# Fitting a Helical Minibinder to a KilA-N Domain-Containing Protein

The surface covered by the binder is mostly helical, with nonpolar side chains lying among charged and polar ones. It belongs to a bacterial KilA-N domain-containing protein, and the sequence shown may represent a single domain.

Target sequence: MVYADEADLLNVALFGLTAKEWRQNNPDKSGNLRDYATLEQLVVLSNMESINALLIKQGLPQSDRLVQLNRVAITQMKSLVENKNIKQLK

Starting minibinder, 87 residues: DDDDDYYERLVRHIKRQMKVLRKLVKLARESDDEEEIEELKELINELIDDGEDLVELFLAGDPDVVSEAIRVSEERMDNLVERILSR

Backbone model:
């Protein structure tokens, strides 16, 4: 197991860093990593929390869960780009 | 041990991938240049397609296949980052 905290599993899958890594990169910012997420990313994160709970119940180890959560994150990030970039810039 | 090396290498790649993806999305959202936006969207789609392919190969579970897929993805990422920096 790479991560002791399920929150960091989700942070890596969606944002590419742990809470500690975020603090190291942002020593002067107040709050935490998720305080700087967009509303859309928070919705994705909420979905990933629900999916992770199901995967834990199914007995999947953390390594398999990271990969599947990352796929969810990638797919939903693609949808956000398609819906937002073209129609909502400016 | 082998599982740990395999997993750690995959995790490092995922972390890099998601950092680059966030940067590309930010650049595309901030750009006023339609040609630049389309180029950035193509890079985003390349990154996403690569990530989807890597997940599929990892789930297939053949160590030699997964190791090669990670190597190829790392090379693609290096090329993509160079293209971003040279803009």
């Amino acid at each position: 197991m790479v991560y002791a905290d399920e929150a960091d599993l989700l942070n890596v899958a969606l944002f590419g860093l742990t809470a500690k890594e975020w603090r190291q990169n942002n020593p002067d910012k107040s709050g935490n990593l998720r305080d700087y997420a967009t509303l859309e990313q928070l919705v994705v994160l909420s979905n990933m929390e629900s999916i992770n709970a199901l995967l834990i119940k199914q007995g999947l180890p953390q390594s398999d869960r990271l990969v599947q959560l990352n796929r969810v994150a990638i797919t939903q990030m693609k949808s956000l780009v398609e819906n937002k970039n073209i129609k909502q810039l400016k | 041990d082998d599982d740990d090396d395999y997993y750690e290498r995959l995790v490092r790649h995922i972390k890099r991938q998601m950092k680059v993806l966030r940067k590309l999305v930010k650049l595309a959202r901030e750009s006023d240049d339609e040609e630049e936006i389309e180029e950035l969207k193509e890079l985003i789609n390349e990154l996403i397609d690569d990530g989807e392919d890597l997940v599929e190969l990892f789930l297939a579970g053949d160590p030699d296949v997964v190791s090669e897929a990670i190597r190829v993805s790392e090379e693609r990422m290096d090329n993509l980052v160079e293209r971003i920096l040279s803009r």

Every structure and effect on binding here is computed, so each is a reasonable guess rather than a measurement.

In the starting model, binder helix 1 lies across target residues including L14, F15, L66 and M77, while helix 2 follows the target from V67 to I86. Each variant is made by mutating the incumbent, the best binder so far, and is judged against it.

## The central helical face

The first mutation, D49Y, replaces a helix 2 aspartate that only grazes target K78. The variant is flagged as probably binding more loosely than the incumbent. It cannot be placed reliably on the target, so its contacts offer no explanation, although removing a negative charge beside a lysine may be unfavorable.

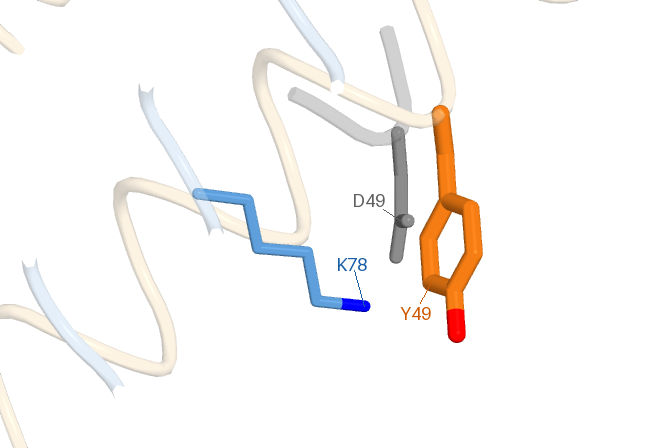
D49Y beside target K78, with the old side chain in gray, the new one in orange and the target residue in blue. These views use one predicted model apiece and draw its polar contacts as dashes; a bond that most other predictions lack is treated as absent in the text.

I14Q+D49A changes the same aspartate together with binder I14, which rests against target L66 and N70. With both mutations in place, the binder is predicted to bind far worse. No dependable arrangement of the complex emerges. Burying a polar amide where isoleucine met leucine could be costly, but the effects of the two mutations cannot be separated.

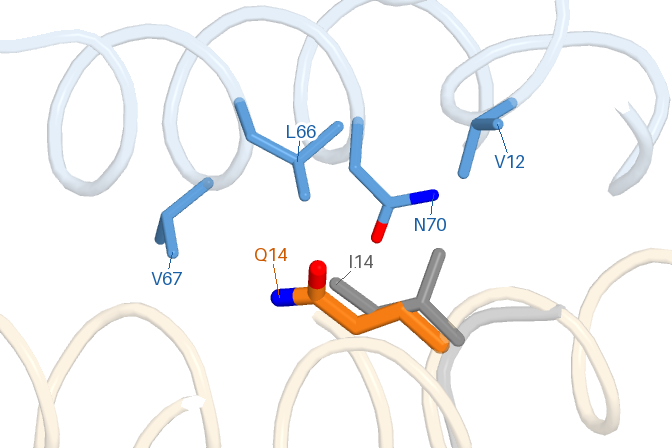
I14Q, with the variant laid onto the earlier design's pose, near target V12, L66, V67 and N70.

R22I+N45L alters both helices. Binder R22 leans on target F15 and hydrogen-bonds to its backbone, while N45 has no lasting partner. Against the incumbent, a large predicted advantage goes to the variant, which becomes the new incumbent.

Binder I22 retains the contact with target F15, and L45 reaches target V81. Elsewhere, binder K19 now meets target L17, and binder K41 meets target V81. Added nonpolar burial plausibly outweighs the lost hydrogen bond, though the credit belongs to the pair, and both mutations are carried forward.

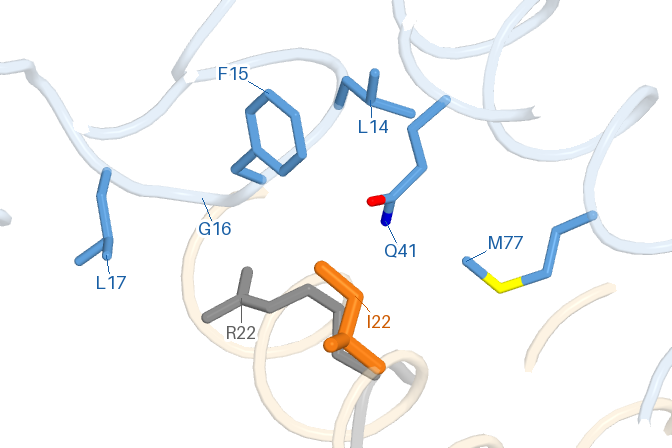
R22I among target L14, F15, G16, L17, Q41 and M77.

## Helix 1 and the adjoining loop

R29Y changes an arginine that lies against target I86 and makes a backbone hydrogen bond to target K87. For this variant, the modelled strength of binding shrinks sharply. The tyrosine finds no stable contact, and binder S31 also loses its backbone hydrogen bond to target K87. A rigid ring may fit poorly here and disturb the neighboring loop.

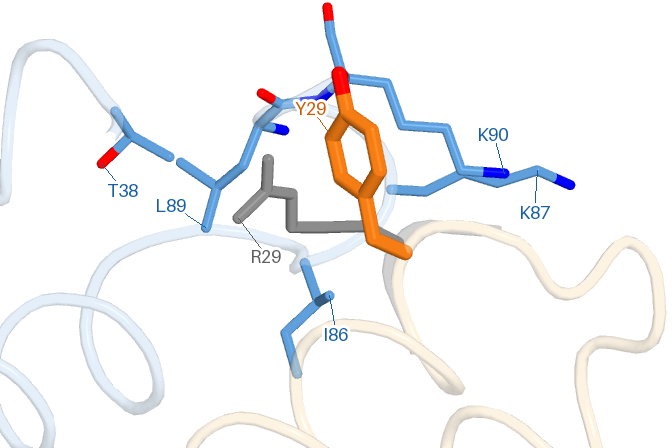
R29Y near target T38, I86, K87, L89 and K90.

L21T shortens a leucine that sits against target M77. Engineered into the incumbent, it is predicted to loosen binding. The binder adopts a different pose, with T21 against target V43. A small, partly polar side chain probably cannot fill the space beside the methionine as leucine does.

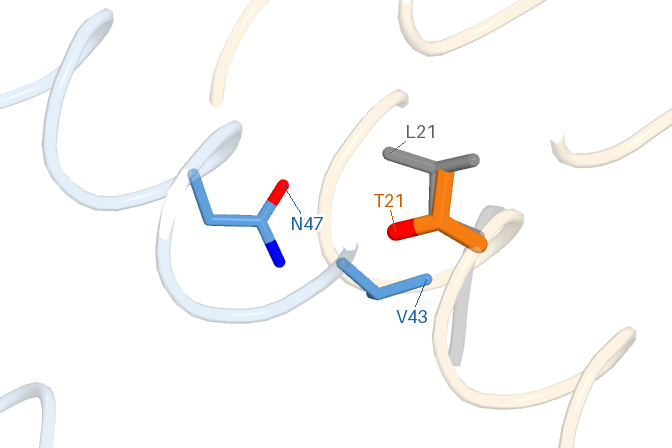
L21T, with the old binder laid onto the new pose, near target V43 and N47.

S31R replaces the loop serine that forms a backbone hydrogen bond to target K87. The prediction flags it as probably much looser than the incumbent. The arginine has no persistent partner, binder R29 loses its own bond to target K87, and distant binder V11 parts from target L66. Losses so far apart suggest that the whole binder shifts, perhaps because serine helps shape the loop.

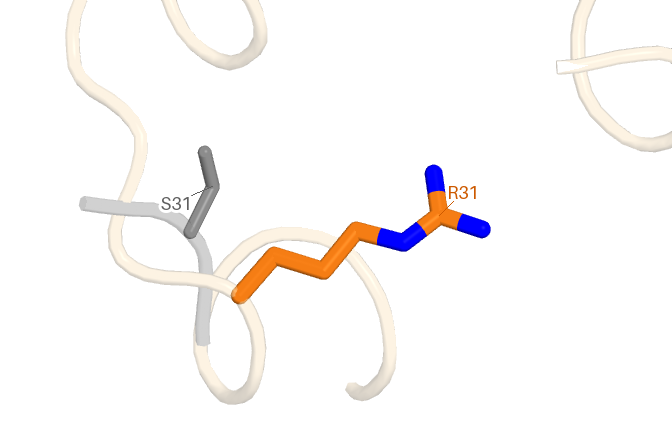
S31R, with the old binder laid onto the new pose and no target residue close enough to draw.

Y7T removes a ring that contacts target M1 and S63 near the start of helix 1. With threonine in place, the binder is expected to bind worse. Binder T7 only brushes target S63, presumably because it lacks the ring's reach. Binder R29 gains a hydrogen bond to the backbone of target L89, and D49 gains a salt bridge to target K78, showing that new polar contacts need not mean a better design.

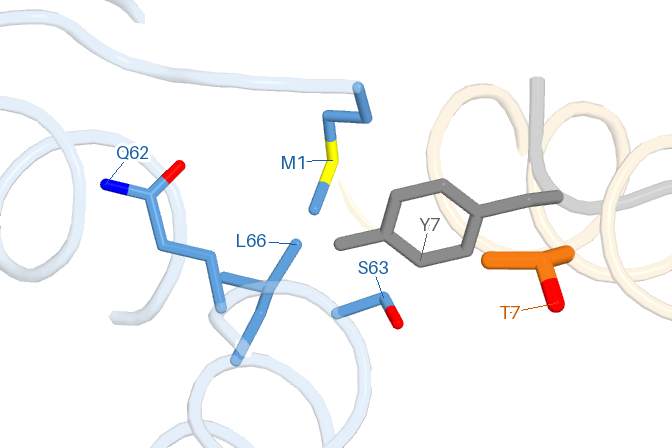
Y7T beside target M1, Q62, S63 and L66.

L10S+L21T makes two leucines polar: binder L10, which just reaches target V67, and L21, the partner of target M77. In the computed comparison, the incumbent holds a large advantage. The variant has no reliable docking position. Since L21T alone costs less, L10S probably adds harm, perhaps because serine supports a helix less well than leucine.

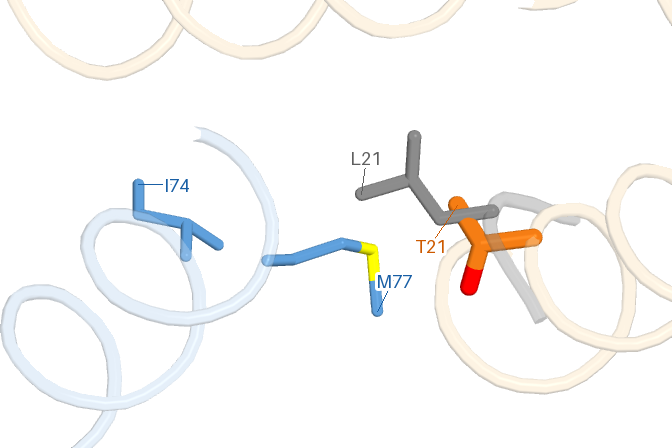
L21T, with the variant laid onto the earlier design's pose, near target I74 and M77.

## The nonpolar core and its rim

M18L+K41L replaces a methionine that spans target L14 and I74 and a lysine that lies against target V81. For this variant, predicted binding strength falls steeply. The complex is too uncertain to yield contacts. Branched leucine may not fit where flexible methionine does, but K41L could equally be responsible.

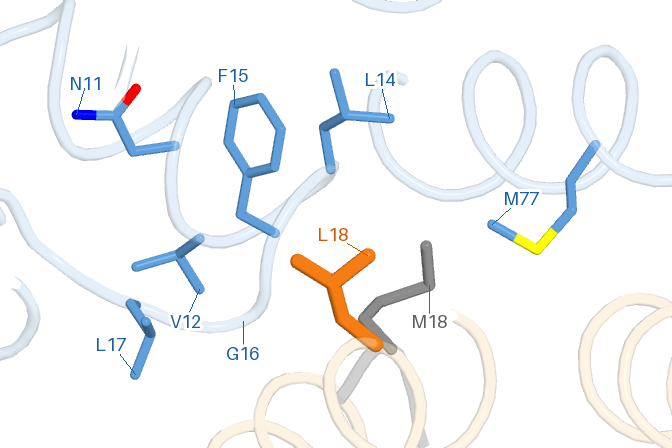
M18L, with the variant laid onto the earlier design's pose, near target residues including V12, L14, F15 and M77.

E8D trims a glutamate that makes only glancing contact with target M1. Built into the incumbent, it roughly preserves predicted binding and is not carried forward. The aspartate skims the same methionine, suggesting that this rim position tolerates a shorter side chain of the same charge.

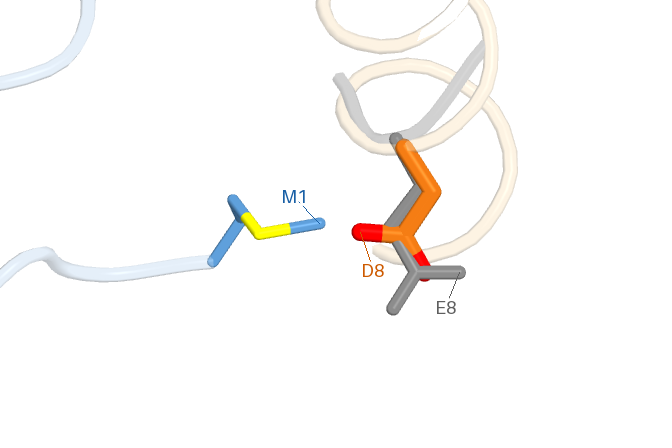
E8D beside target M1.

D49Y is now made in the incumbent carrying R22I+N45L, where the aspartate still only grazes target K78. The variant is flagged as probably looser in binding. The tyrosine makes no sustained contact with the target. Agreement across two backgrounds supports the inference that an acid suits this spot better than an aromatic ring.

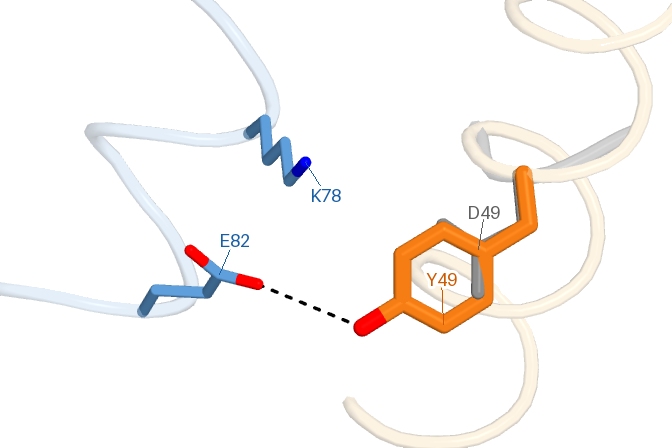
D49Y near target K78 and E82.

I22L+I44L+L45V+E52T changes several interface positions at once. Binder I22 contacts target F15, I44 and L45 both meet target V81, and E52 lies against target I74 while forming a salt bridge to target K78. With these mutations in place, the binder is predicted to bind far worse. No trustworthy pose is found. The nonpolar swaps look conservative but alter branching and reach, and E52T removes a charge, so any of them could contribute.

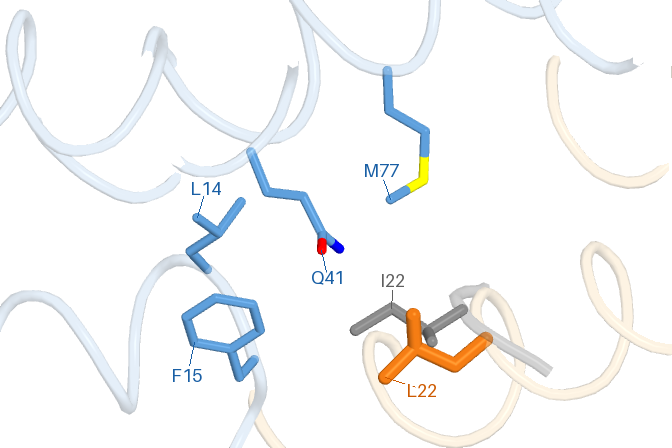
I22L, with the variant laid onto the earlier design's pose, near target L14, F15, Q41 and M77.

Y7F+L21T+S31D+V55K spans the interface. In the incumbent, Y7 meets target M1 and S63, L21 meets target M77, S31 bonds to target K87, and V55 sits against target V67 and R71. Between variant and incumbent, the predicted advantage lies heavily with the incumbent.

The binder moves to a different pose, with F7 against target L54, K57 and Q58, and K55 against target A53 and I56. Binder T21 lightly brushes target V43 and N47, and D31 has no regular partner. L21T changes the pose even alone, making it a likely contributor, though the other mutations may add to the loss.

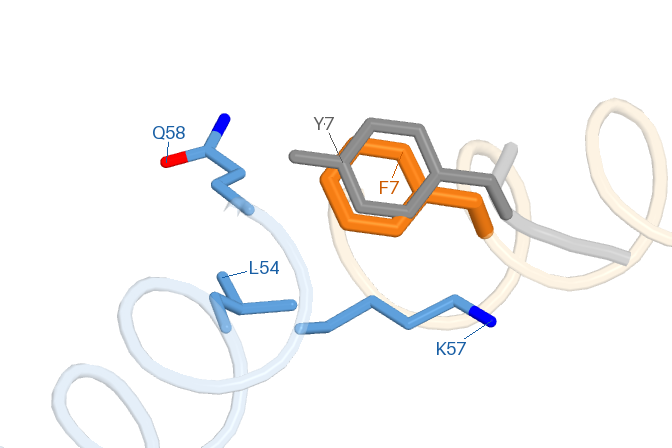
Y7F, with the old binder laid onto the new pose, near target L54, K57 and Q58.

R29E reverses the charge of the arginine that contacts target I86 and bonds through the backbone to target K87. For this variant, computed binding strength persists at about the same level, and the incumbent stays. The glutamate retains only a faint contact with target I86. Arginine therefore seems dispensable, and the cost of R29Y more likely comes from introducing tyrosine and losing the loop's hydrogen bond.

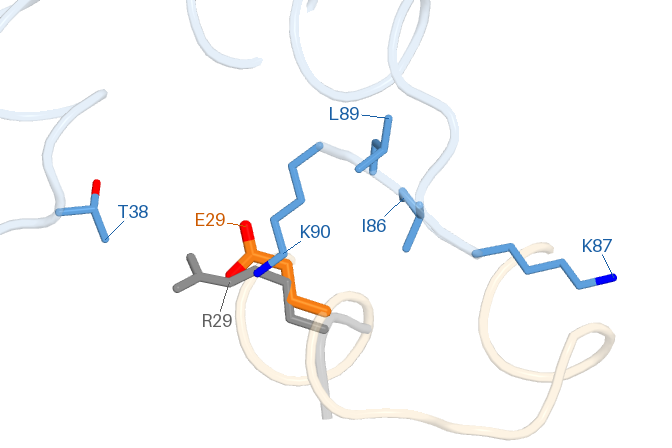
R29E near target T38, I86, K87, L89 and K90.

## Helix 2 and the target helix opposite

V55L lengthens the side chain that rests on target V67 and R71. Introduced into the incumbent, it is predicted to tighten binding, and the variant takes over as incumbent. Leucine keeps those partners and also reaches target N70. Binder L59 now meets target V67, and D49 forms a salt bridge with target K78. Leucine probably fills this space more fully, and it generally favors a helix more than valine does.

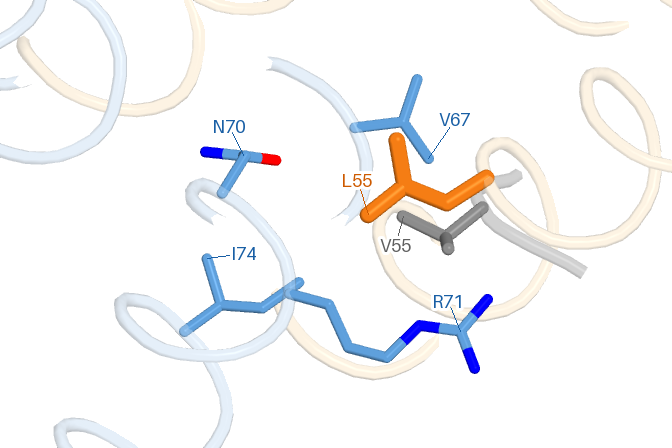
V55L against target V67, N70, R71 and I74.

Q17M+K19R+L45R+F58W again involves both helices. Binder Q17 has no stable partner, K19 skims target F15 and G16, L45 lies against target K78, V81 and E82, and F58 contacts target V67. The variant is flagged as probably tighter than the incumbent, and all its mutations are kept.

Binder M17 now reaches target I74, while R19 lies against target G16 and hydrogen-bonds to its backbone. Binder R45 trades packing for a salt bridge with target E82, and W58 remains on target V67. Elsewhere, binder R29 gains contact with target L89 and binder L59 with target Q68 and R71, while Y7 loses target M1. Wider nonpolar coverage with matched polar groups at the edges may explain the gain, but no single mutation can be credited.

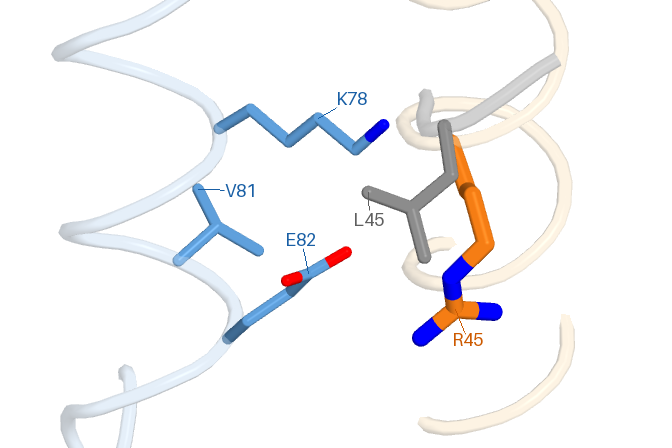
L45R beside target K78, V81 and E82.

## The whole interface

The best design overall carries Q17M+K19R+R22I+N45R+V55L+F58W relative to the start, with position 45 having passed through leucine. It is predicted to bind far better than the starting design, and its interface is modelled with confidence.

Final sequence: DDDDDYYERLVRHIKRMMRVLIKLVKLARESDDEEEIEELKELIRELIDDGEDLLELWLAGDPDVVSEAIRVSEERMDNLVERILSR

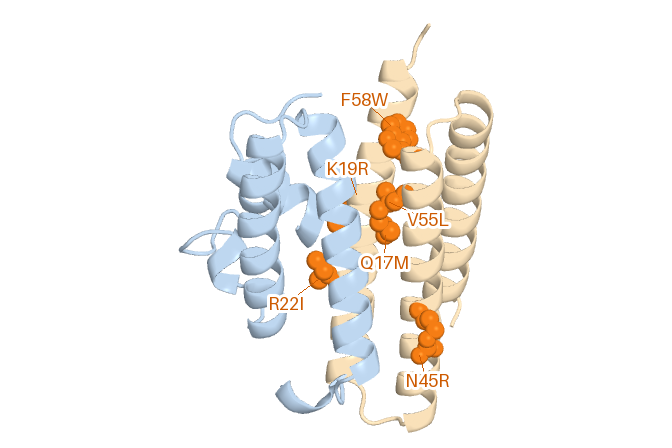
The final complex, with the target in pale blue, the binder in pale orange and the side chains that differ from the start as orange spheres.

The predictions favor a binder that lays nonpolar side chains over target L14, F15, V67, N70, I74, M77 and V81. Binder I14, M17, M18, L21 and I22 supply them from helix 1, and I44, I48, L55, W58 and L59 from helix 2. Single mutations most clearly support leucine at binder positions 21 and 55, tyrosine over threonine at 7, and serine over arginine at 31. Evidence for the other core residues comes from combined mutations or modelled contacts alone.

Around this core, the favored design matches charges: binder D49 and E52 face target K78, R45 faces target E82, K15 faces target E21, and D32 faces target K87. Binder R19 adds a hydrogen bond to the target backbone, while position 8 tolerates aspartate and position 29 glutamate. The predictions argue against small or polar replacements in the core, tyrosine at binder position 29 or 49, and arginine in place of the loop serine.